Target: a bacterial nucleotidyltransferase substrate binding protein like protein.

Target sequence: MSEISIEPLKLTIAALEQGLSEHEQYPQLLTVRDGVIQRFEIAMDVSRQLLIRVLKEVFFIEEASARKDTFREAAQVGLFADVEAWLGYLAARNRTSHTYDSAIADQVFAHIPSFLPDARDLYQRLLRHVA

Starting binder: NDEEEAREEIQVYEEVAEQYFSVMTEILRIYGLDNDDDDDEFIELLMKWMMRFMKRFEEYLKKAKQ

Predicted starting complex, target first:
């Protein structure tokens, strides 16, 4: 069994926490807000990559033909407390709104405070399977 | 004054960029040490994220100097 590193998820969570702290200090700076949104997008992509590897190597579930189903499969094996929340984060990530108007960027940003504790929960659940 | 505010805004942008690239470099280092073939495509995606951030950062610096 190859070892799966979940350190990238820990690093993206820390980066996102730092980004939110920066945004609290400089709420008017678009670069800071966009940086938070980008860190959220990266955290979602890292999470998906880790889920694909864990599902395959720990649960022996091959990648589904529809890539959106990775999160549903992860929920079925108990990696999420709230799959509907994670599907909402995925929808927000797919909107990738840093090139959109300010209202869409604000909609994506609004998911991030609730995403953080859910991402920490995922990290802890993954530790139990691959640590 | 407007010039002092622009310097402070540029300094904040530089600090944000340094912290972002530091974190992203460490993530890329970890994936490079994994040496997993499945990770090669994901590493390319992360490098595209860094390039995209770099481009937007340069655009903000140009606006701040106007």
């Amino acid at each position: 069994m190859s070892e799966i590193s979940i350190e990238p998820l820990k690093l993206t969570i820390a980066a996102l926490e730092q980004g939110l702290s920066e945004h609290e200090q400089y709420p008017q700076l678009l670069t800071v807000r966009d940086g938070v949104i980008q860190r959220f997008e990266i955290a979602m992509d890292v999470s998906r990559q880790l889920l694909i590897r864990v599902l395959k190597e720990v649960f022996f579930i091959e990648e589904a033909s529809a890539r959106k189903d990775t999160f549903r499969e992860a929920a079925q094996v108990g990696l999420f407390a709230d799959v509907e929340a994670w599907l909402g984060y995925l929808a927000a990530r797919n909107r990738t709104s840093h090139t959109y108007d300010s209202a869409i960027a604000d909609q994506v940003f609004a998911h991030i405070p609730s995403f953080l504790p859910d991402a920490r929960d995922l990290y802890q659940r993954l530790l139990r399977h691959v640590a | 004054n407007d010039e002092e505010e622009a310097r402070e805004e540029i300094q904040v942008y530089e600090e944000v960029a340094e912290q972002y690239f530091s974190v992203m470099t460490e993530i890329l280092r970890i994936y490079g040490l994994d040496n997993d073939d499945d990770d090669d495509e994901f590493i390319e995606l992360l490098m595209k994220w860094m390039m995209r951030f770099m481009k937007r950062f340069e655009e903000y610096l140009k606006k701040a100097k106007q």

All structures and effects described here come from computer prediction, not measurement, and real binding may differ.

## Candidate 1

Problem: The starting binder, our baseline, has no reliable placement on the target. What are V to A at position 23 (first helix) and D to L at position 36 (loop) likely to do to binding?

Solution: They are predicted to diminish it. The binder still finds no convincing position, so contacts cannot explain the decline.

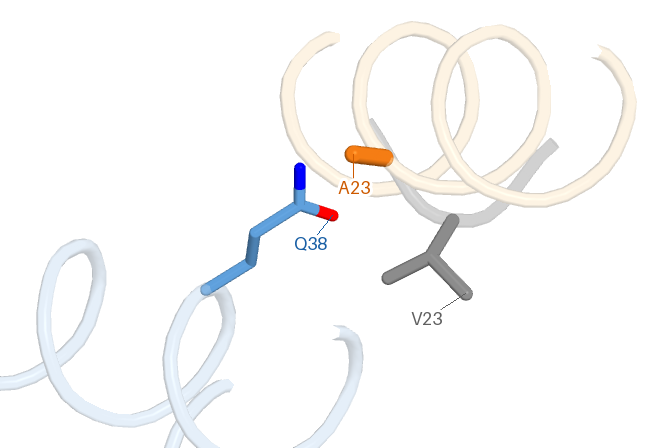
V to A at position 23 near target Q38, overlaid on the new pose, with the old side chain gray, the new one orange and target residues blue. Only one of the repeated predictions is pictured each time, with dashes for its possible hydrogen bonds; the text goes by what most predictions agree on, which may be fewer bonds.

## Candidate 2

Problem: Binder E9, in the first helix, has no established contacts. Should E to A at position 9 be considered a downgrade?

Solution: Yes, a predicted downgrade. Docking remains uncertain and the cause is unclear.

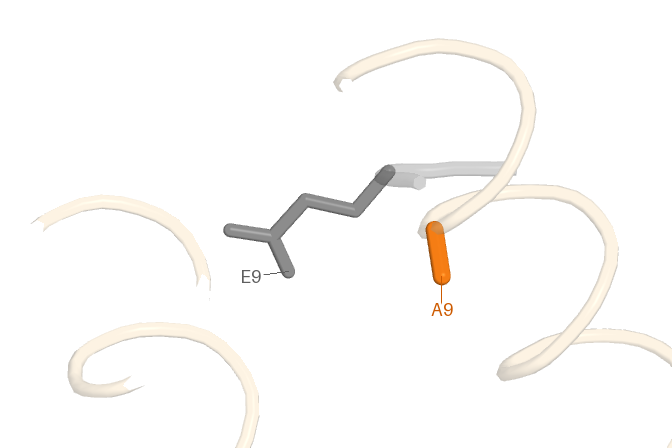
E to A at position 9, with no target residue close enough to draw.

## Candidate 3

Problem: Binder E26, on the same helix, also lacks known partners. Could E to W at position 26 give the target a stronger partner?

Solution: No, a weaker one is predicted. Even with a large aromatic ring available for packing, no dependable complex emerges.

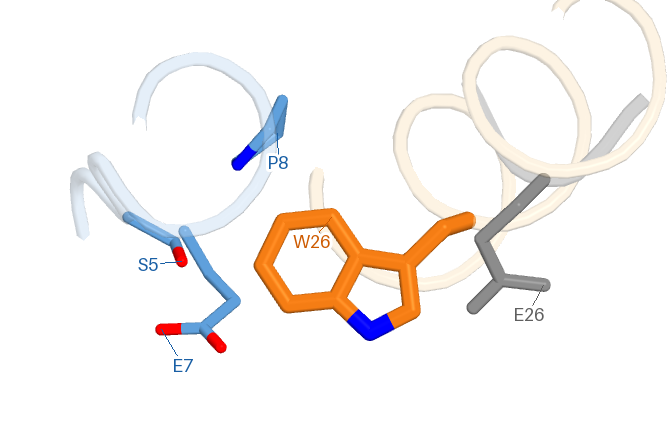
E to W at position 26 near target S5, E7 and P8.

## Candidate 4

Problem: Binder V23 and F53, one on each helix, have no defined contacts. In what direction, if any, would V to L at position 23 and F to Y at position 53 move binding?

Solution: Sharply upward in the prediction, making this the new baseline. The binder now docks convincingly, with L23 against target L11 and A15, and Y53 against target Q38. Leucine may reach a hydrophobic patch that valine and alanine cannot, though either mutation could be responsible.

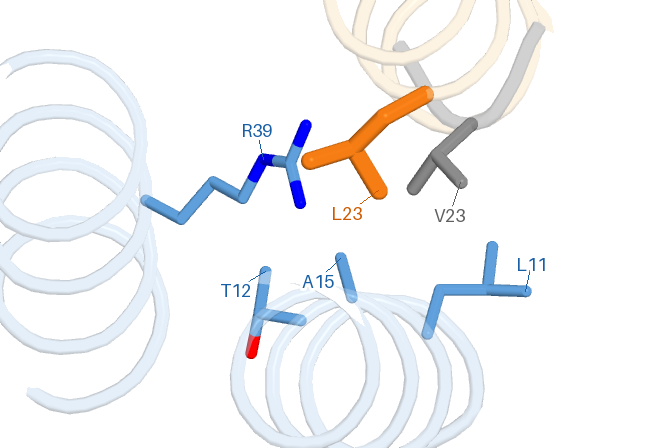
V to L at position 23 with target L11, T12, A15 and R39.

## Candidate 5

Problem: Binder E5 makes no lasting contact, while V16 grazes target E22, T31, V32, G35 and R39. What are E to L at position 5 and V to Q at position 16 likely to do to binding?

Solution: They are expected to diminish it greatly. L5 stays out of contact and Q16 rests on target V32. A longer, polar side chain may fit poorly in this close-set spot.

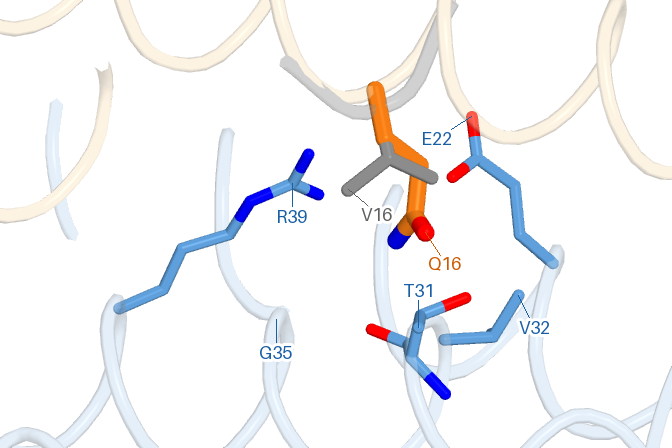
V to Q at position 16 with target E22, T31, V32, G35 and R39.

## Candidate 6

Problem: Binder Y13 touches target T31, F42 lies on target D45, V46 and Q49, Y53 meets target Q38, and R56 meets target Y100. Is it a downgrade to combine Y to A at position 13, F to Y at position 42, Y to E at position 53 and R to E at position 56?

Solution: Yes, a large predicted downgrade. The binder shifts: A13 still reaches target T31, Y42 keeps only target Q49, and E56 loses contact. E53 sits near target E41, so repulsion may compound the lost packing.

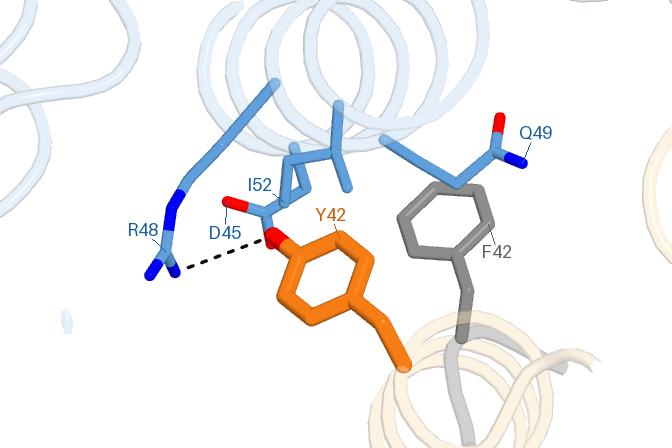
F to Y at position 42 near target D45, R48, Q49 and I52.

## Candidate 7

Problem: Binder V12 touches target Y26 and L29, while E15, D34 and D40 have no steady partners. Would V to L at position 12, E to K at position 15, D to S at position 34 and D to A at position 40 make a stronger partner?

Solution: Yes, stronger as modelled, and it becomes the baseline. L12 nestles against target L29 and V32, K15 forms a salt bridge with target E22, S34 brushes target R53, and A40 stays free. Hydrophobic fit and charge pairing are plausible contributors, though neither is tested alone.

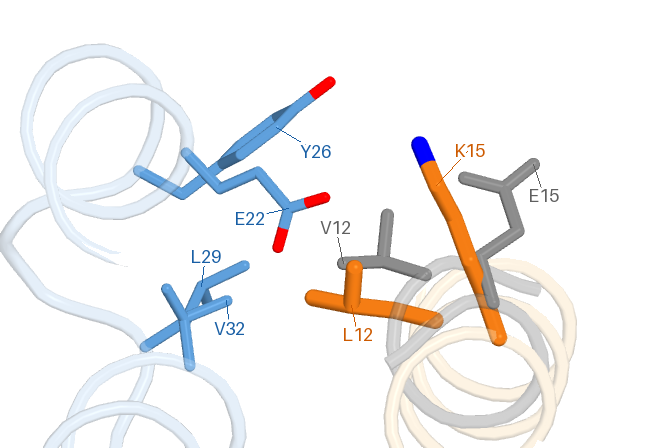
V to L at position 12 and E to K at position 15 with target E22, Y26, L29 and V32.

## Candidate 8

Problem: Binder W49, in the second helix, only skims target D45 and R93. Which way, if any, would W to K at position 49 move binding?

Solution: Upward, by prediction, and this mutation is carried into the baseline. K49 forms salt bridges with target E41 and D45. Pairing with two acids probably outweighs the nearby positive charge of target R93.

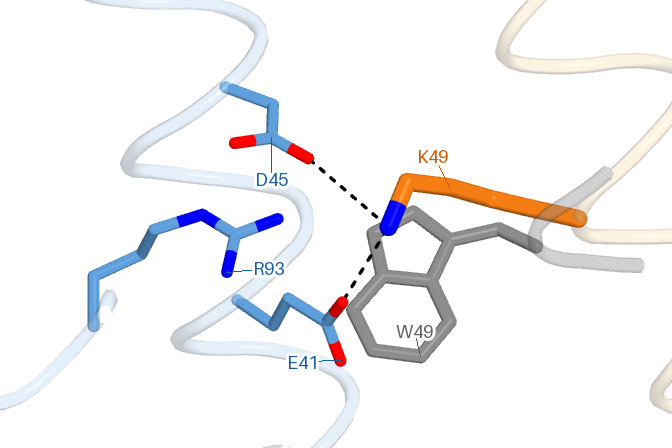
W to K at position 49 with target E41, D45 and R93.

## Candidate 9

Problem: Binder Y13 contacts target T31, L23 target L11 and A15, I27 target P8, and Y53 target Q38. What is the likely effect of Y to Q at position 13, L to M at position 23, I to W at position 27 and Y to T at position 53?

Solution: The predicted effect is much weaker binding. Reliable docking disappears. Tryptophan may crowd target P8 while two aromatic contacts are removed, but the effects cannot be separated.

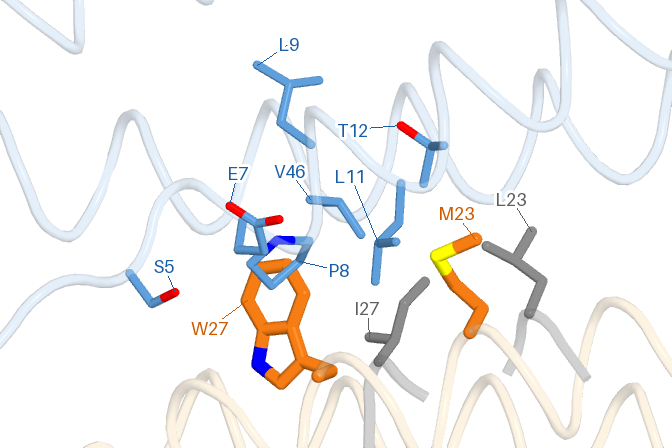
I to W at position 27 and L to M at position 23, overlaid on the earlier pose near target P8, L11, T12 and V46.

## Candidate 10

Problem: Binder Q11 and A64, one per helix, make no persistent target contact. Do Q to K at position 11 and A to V at position 64 amount to a downgrade?

Solution: No, essentially a lateral move in the prediction, so the baseline stays. Neither new residue engages the target, which probably explains the tolerance.

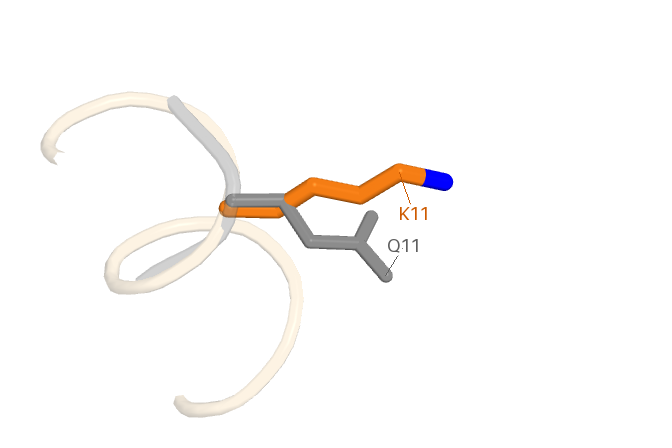
Q to K at position 11, with no target residue within drawing range.

## Candidate 11

Problem: Binder L23 touches target L11 and A15, Y31 target P8, and Y53 target Q38. Binder D38 has a backbone hydrogen bond to target Q49, leans on target R53, and pairs with target K56 near the like-charged E57. Would L to M at position 23, Y to A at position 31, D to G at position 38 and Y to H at position 53 make a stronger partner?

Solution: No, a predicted equivalent, which is not kept. M23 additionally reaches target T12 and I42, and H53 adds target I42 and a hydrogen bond to target E41. These gains may offset A31 losing contact and G38 merely grazing target Q49.

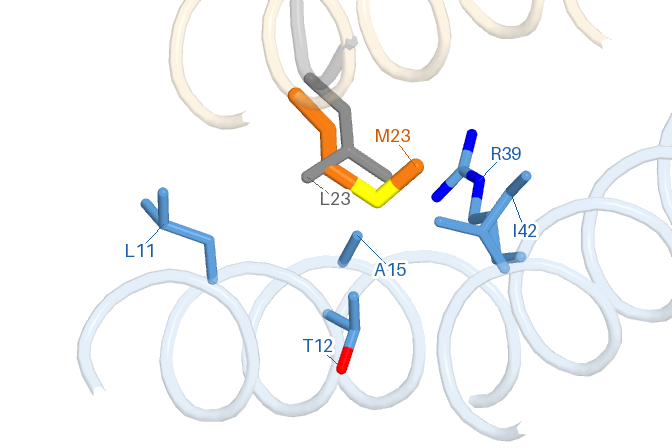
L to M at position 23 with target L11, T12, A15, R39 and I42.

## Candidate 12

Problem: Binder L12 rests on target L29, T31 and V32, and Y31 on target P8. Binder D38 pairs with target K56, while D39 pairs with target R53 and hydrogen bonds to target Q49. Where would L to K at position 12, Y to V at position 31, D to M at position 38 and D to T at position 39 move binding?

Solution: Downward, as computed. K12 shifts to target Y26 and L29, and V31 and T39 make only faint contact. M38 keeps the backbone hydrogen bond, but both salt bridges vanish, probably leaving this basic patch less well matched.

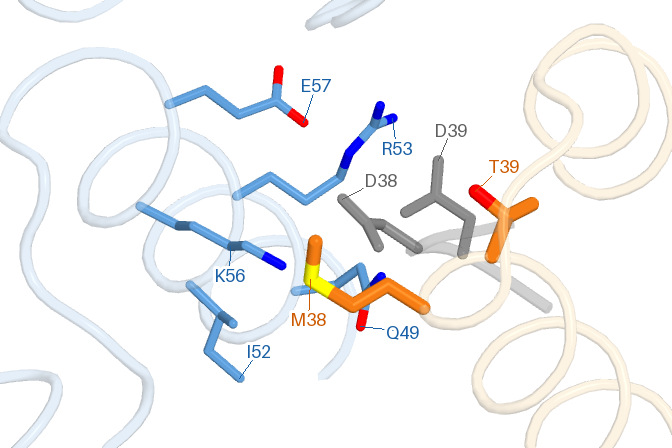
D to M at position 38 and D to T at position 39 with target Q49, R53, K56 and E57.

## Candidate 13

Problem: Binder Q19 hydrogen bonds to target E22 and R39, and F42 covers target D45, V46 and Q49. What are Q to N at position 19 and F to Y at position 42 likely to do to binding?

Solution: They are predicted to diminish it severely. No trustworthy placement remains. Asparagine may be too short to bridge both partners, and tyrosine's hydroxyl may be awkward to bury.

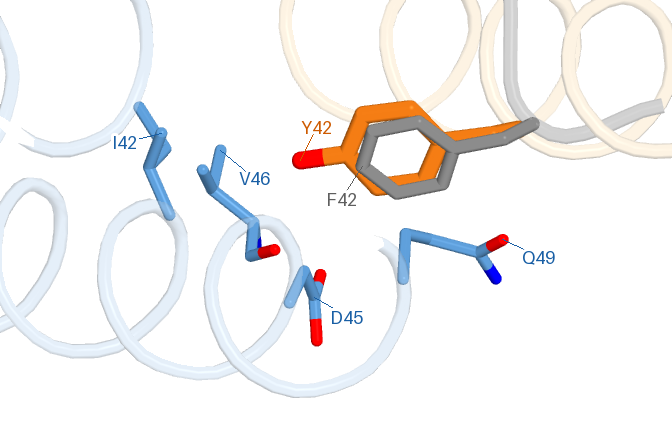
F to Y at position 42 with target I42, D45, V46 and Q49.

## Candidate 14

Problem: Binder Q19 bridges target E22 and R39, Y20 lies on target Q38 and I42, Y31 touches target P8, and D38 engages target Q49, R53 and K56. Should Q to T at position 19, Y to L at position 20, Y to Q at position 31 and D to Y at position 38 count as a downgrade?

Solution: Yes, a steep predicted downgrade. L20 keeps the same partners, but T19, Q31 and Y38 only brush the target. Losing the hydrogen bonds at position 19 may matter most, since candidate 11 tolerates reduced contact at 31 and 38.

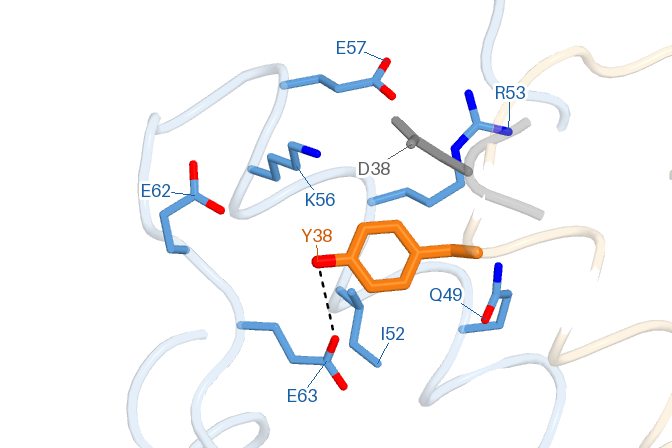
D to Y at position 38 with target Q49, R53, K56 and E57.

## Candidate 15

Problem: Binder D39 engages target Q49 and R53, and F42 sits on target D45, V46 and Q49. Could D to E at position 39 and F to K at position 42 give the target a stronger partner?

Solution: No, a far weaker one is expected. The docking becomes unreliable. Glutamate preserves the charge, so replacing a well-packed ring with lysine seems the likelier cause.

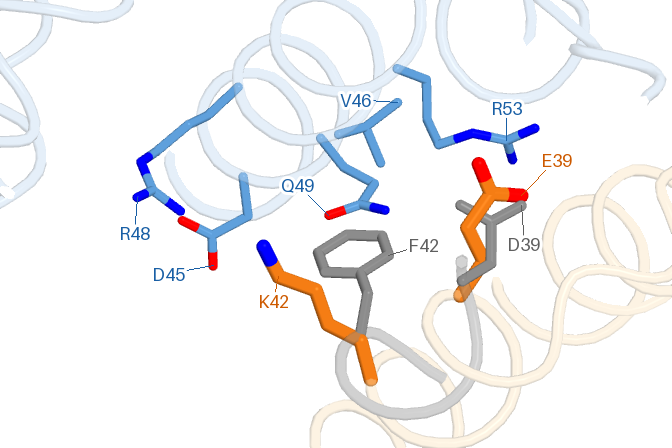
F to K at position 42 and D to E at position 39, overlaid on the earlier pose near target D45, V46, Q49 and R53.

## Candidate 16

Problem: Binder E18 has no steady partner, and Y31 touches target P8. In what direction, if any, would E to A at position 18 and Y to F at position 31 move binding?

Solution: Predicted binding stays about put, as does the baseline. A18 remains free, while F31 keeps target P8 and adds target Q49 and L50. The extra packing brings no evident gain.

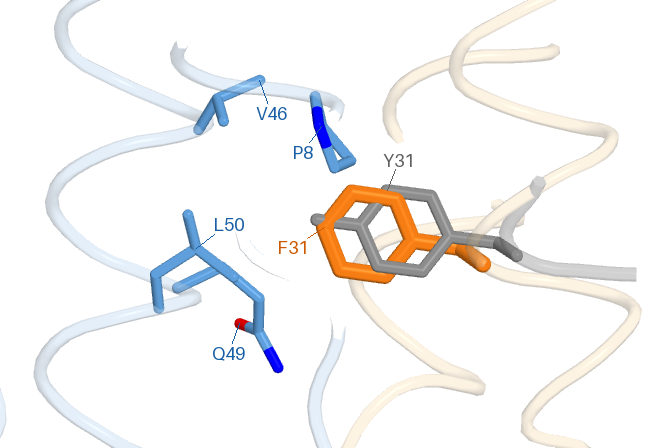
Y to F at position 31 with target P8, V46, Q49 and L50.

## Candidate 17

Problem: Binder K15 pairs with target E22, Q19 bonds to target E22 and R39, D38 pairs with target K56, and F42 covers target D45, V46 and Q49. What are K to Q at position 15, Q to R at position 19, D to E at position 38 and F to Y at position 42 likely to do to binding?

Solution: As modelled, they diminish it drastically. The binder has no credible placement. Q15 cannot form a salt bridge, R19 may repel target R39, and Y42 again accompanies a large decline.

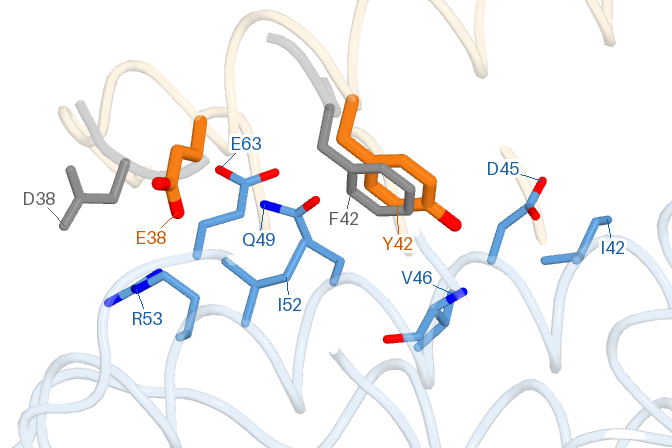
D to E at position 38 and F to Y at position 42 with target D45, V46, Q49 and R53.

## What the predictions favor

The best design is candidate 8, which includes the mutations of candidates 4 and 7. It docks confidently and is predicted to bind far better than the start.

Final binder: NDEEEAREEIQLYEKVAEQYFSLMTEILRIYGLSNDDDDAEFIELLMKKMMRYMKRFEEYLKKAKQ

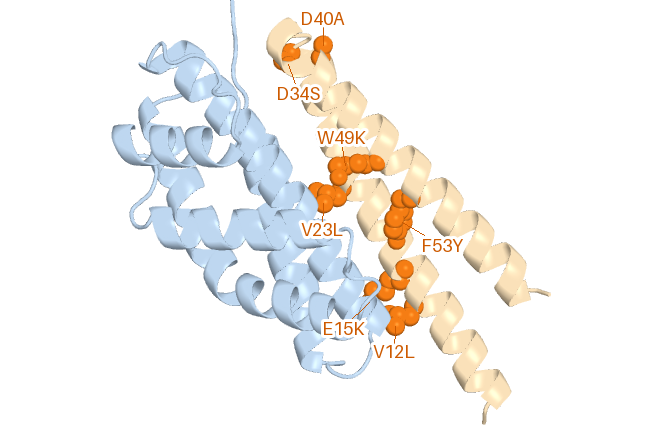
The final complex, with the target pale blue, the binder pale orange and side chains that differ from the start as orange spheres.

Along the binder's first helix, the predictions favor hydrophobic packing: leucine at 12 against target L29 and V32, valine at 16 by target T31, leucine or methionine at 23 against target L11 and A15, and isoleucine at 27 on target P8. On the second helix, they favor phenylalanine at 42 over target V46, and tyrosine or perhaps histidine at 53 by target Q38.

Polar side chains should complement their neighbors: binder K15 for target E22, binder Q19 for target E22 and R39, binder K49 for target E41 and D45, and aspartate around binder positions 38 and 39 for target R53 and K56. Only the benefit of K49 is shown in isolation.

The predictions discourage replacing binder F42 or Q19, since every candidate that does so fares much worse, although always alongside other mutations. An acid at binder position 53, glutamine at 16 and tryptophan at 27 also look risky. Binder positions 11, 18, 31 and 64 appear more forgiving.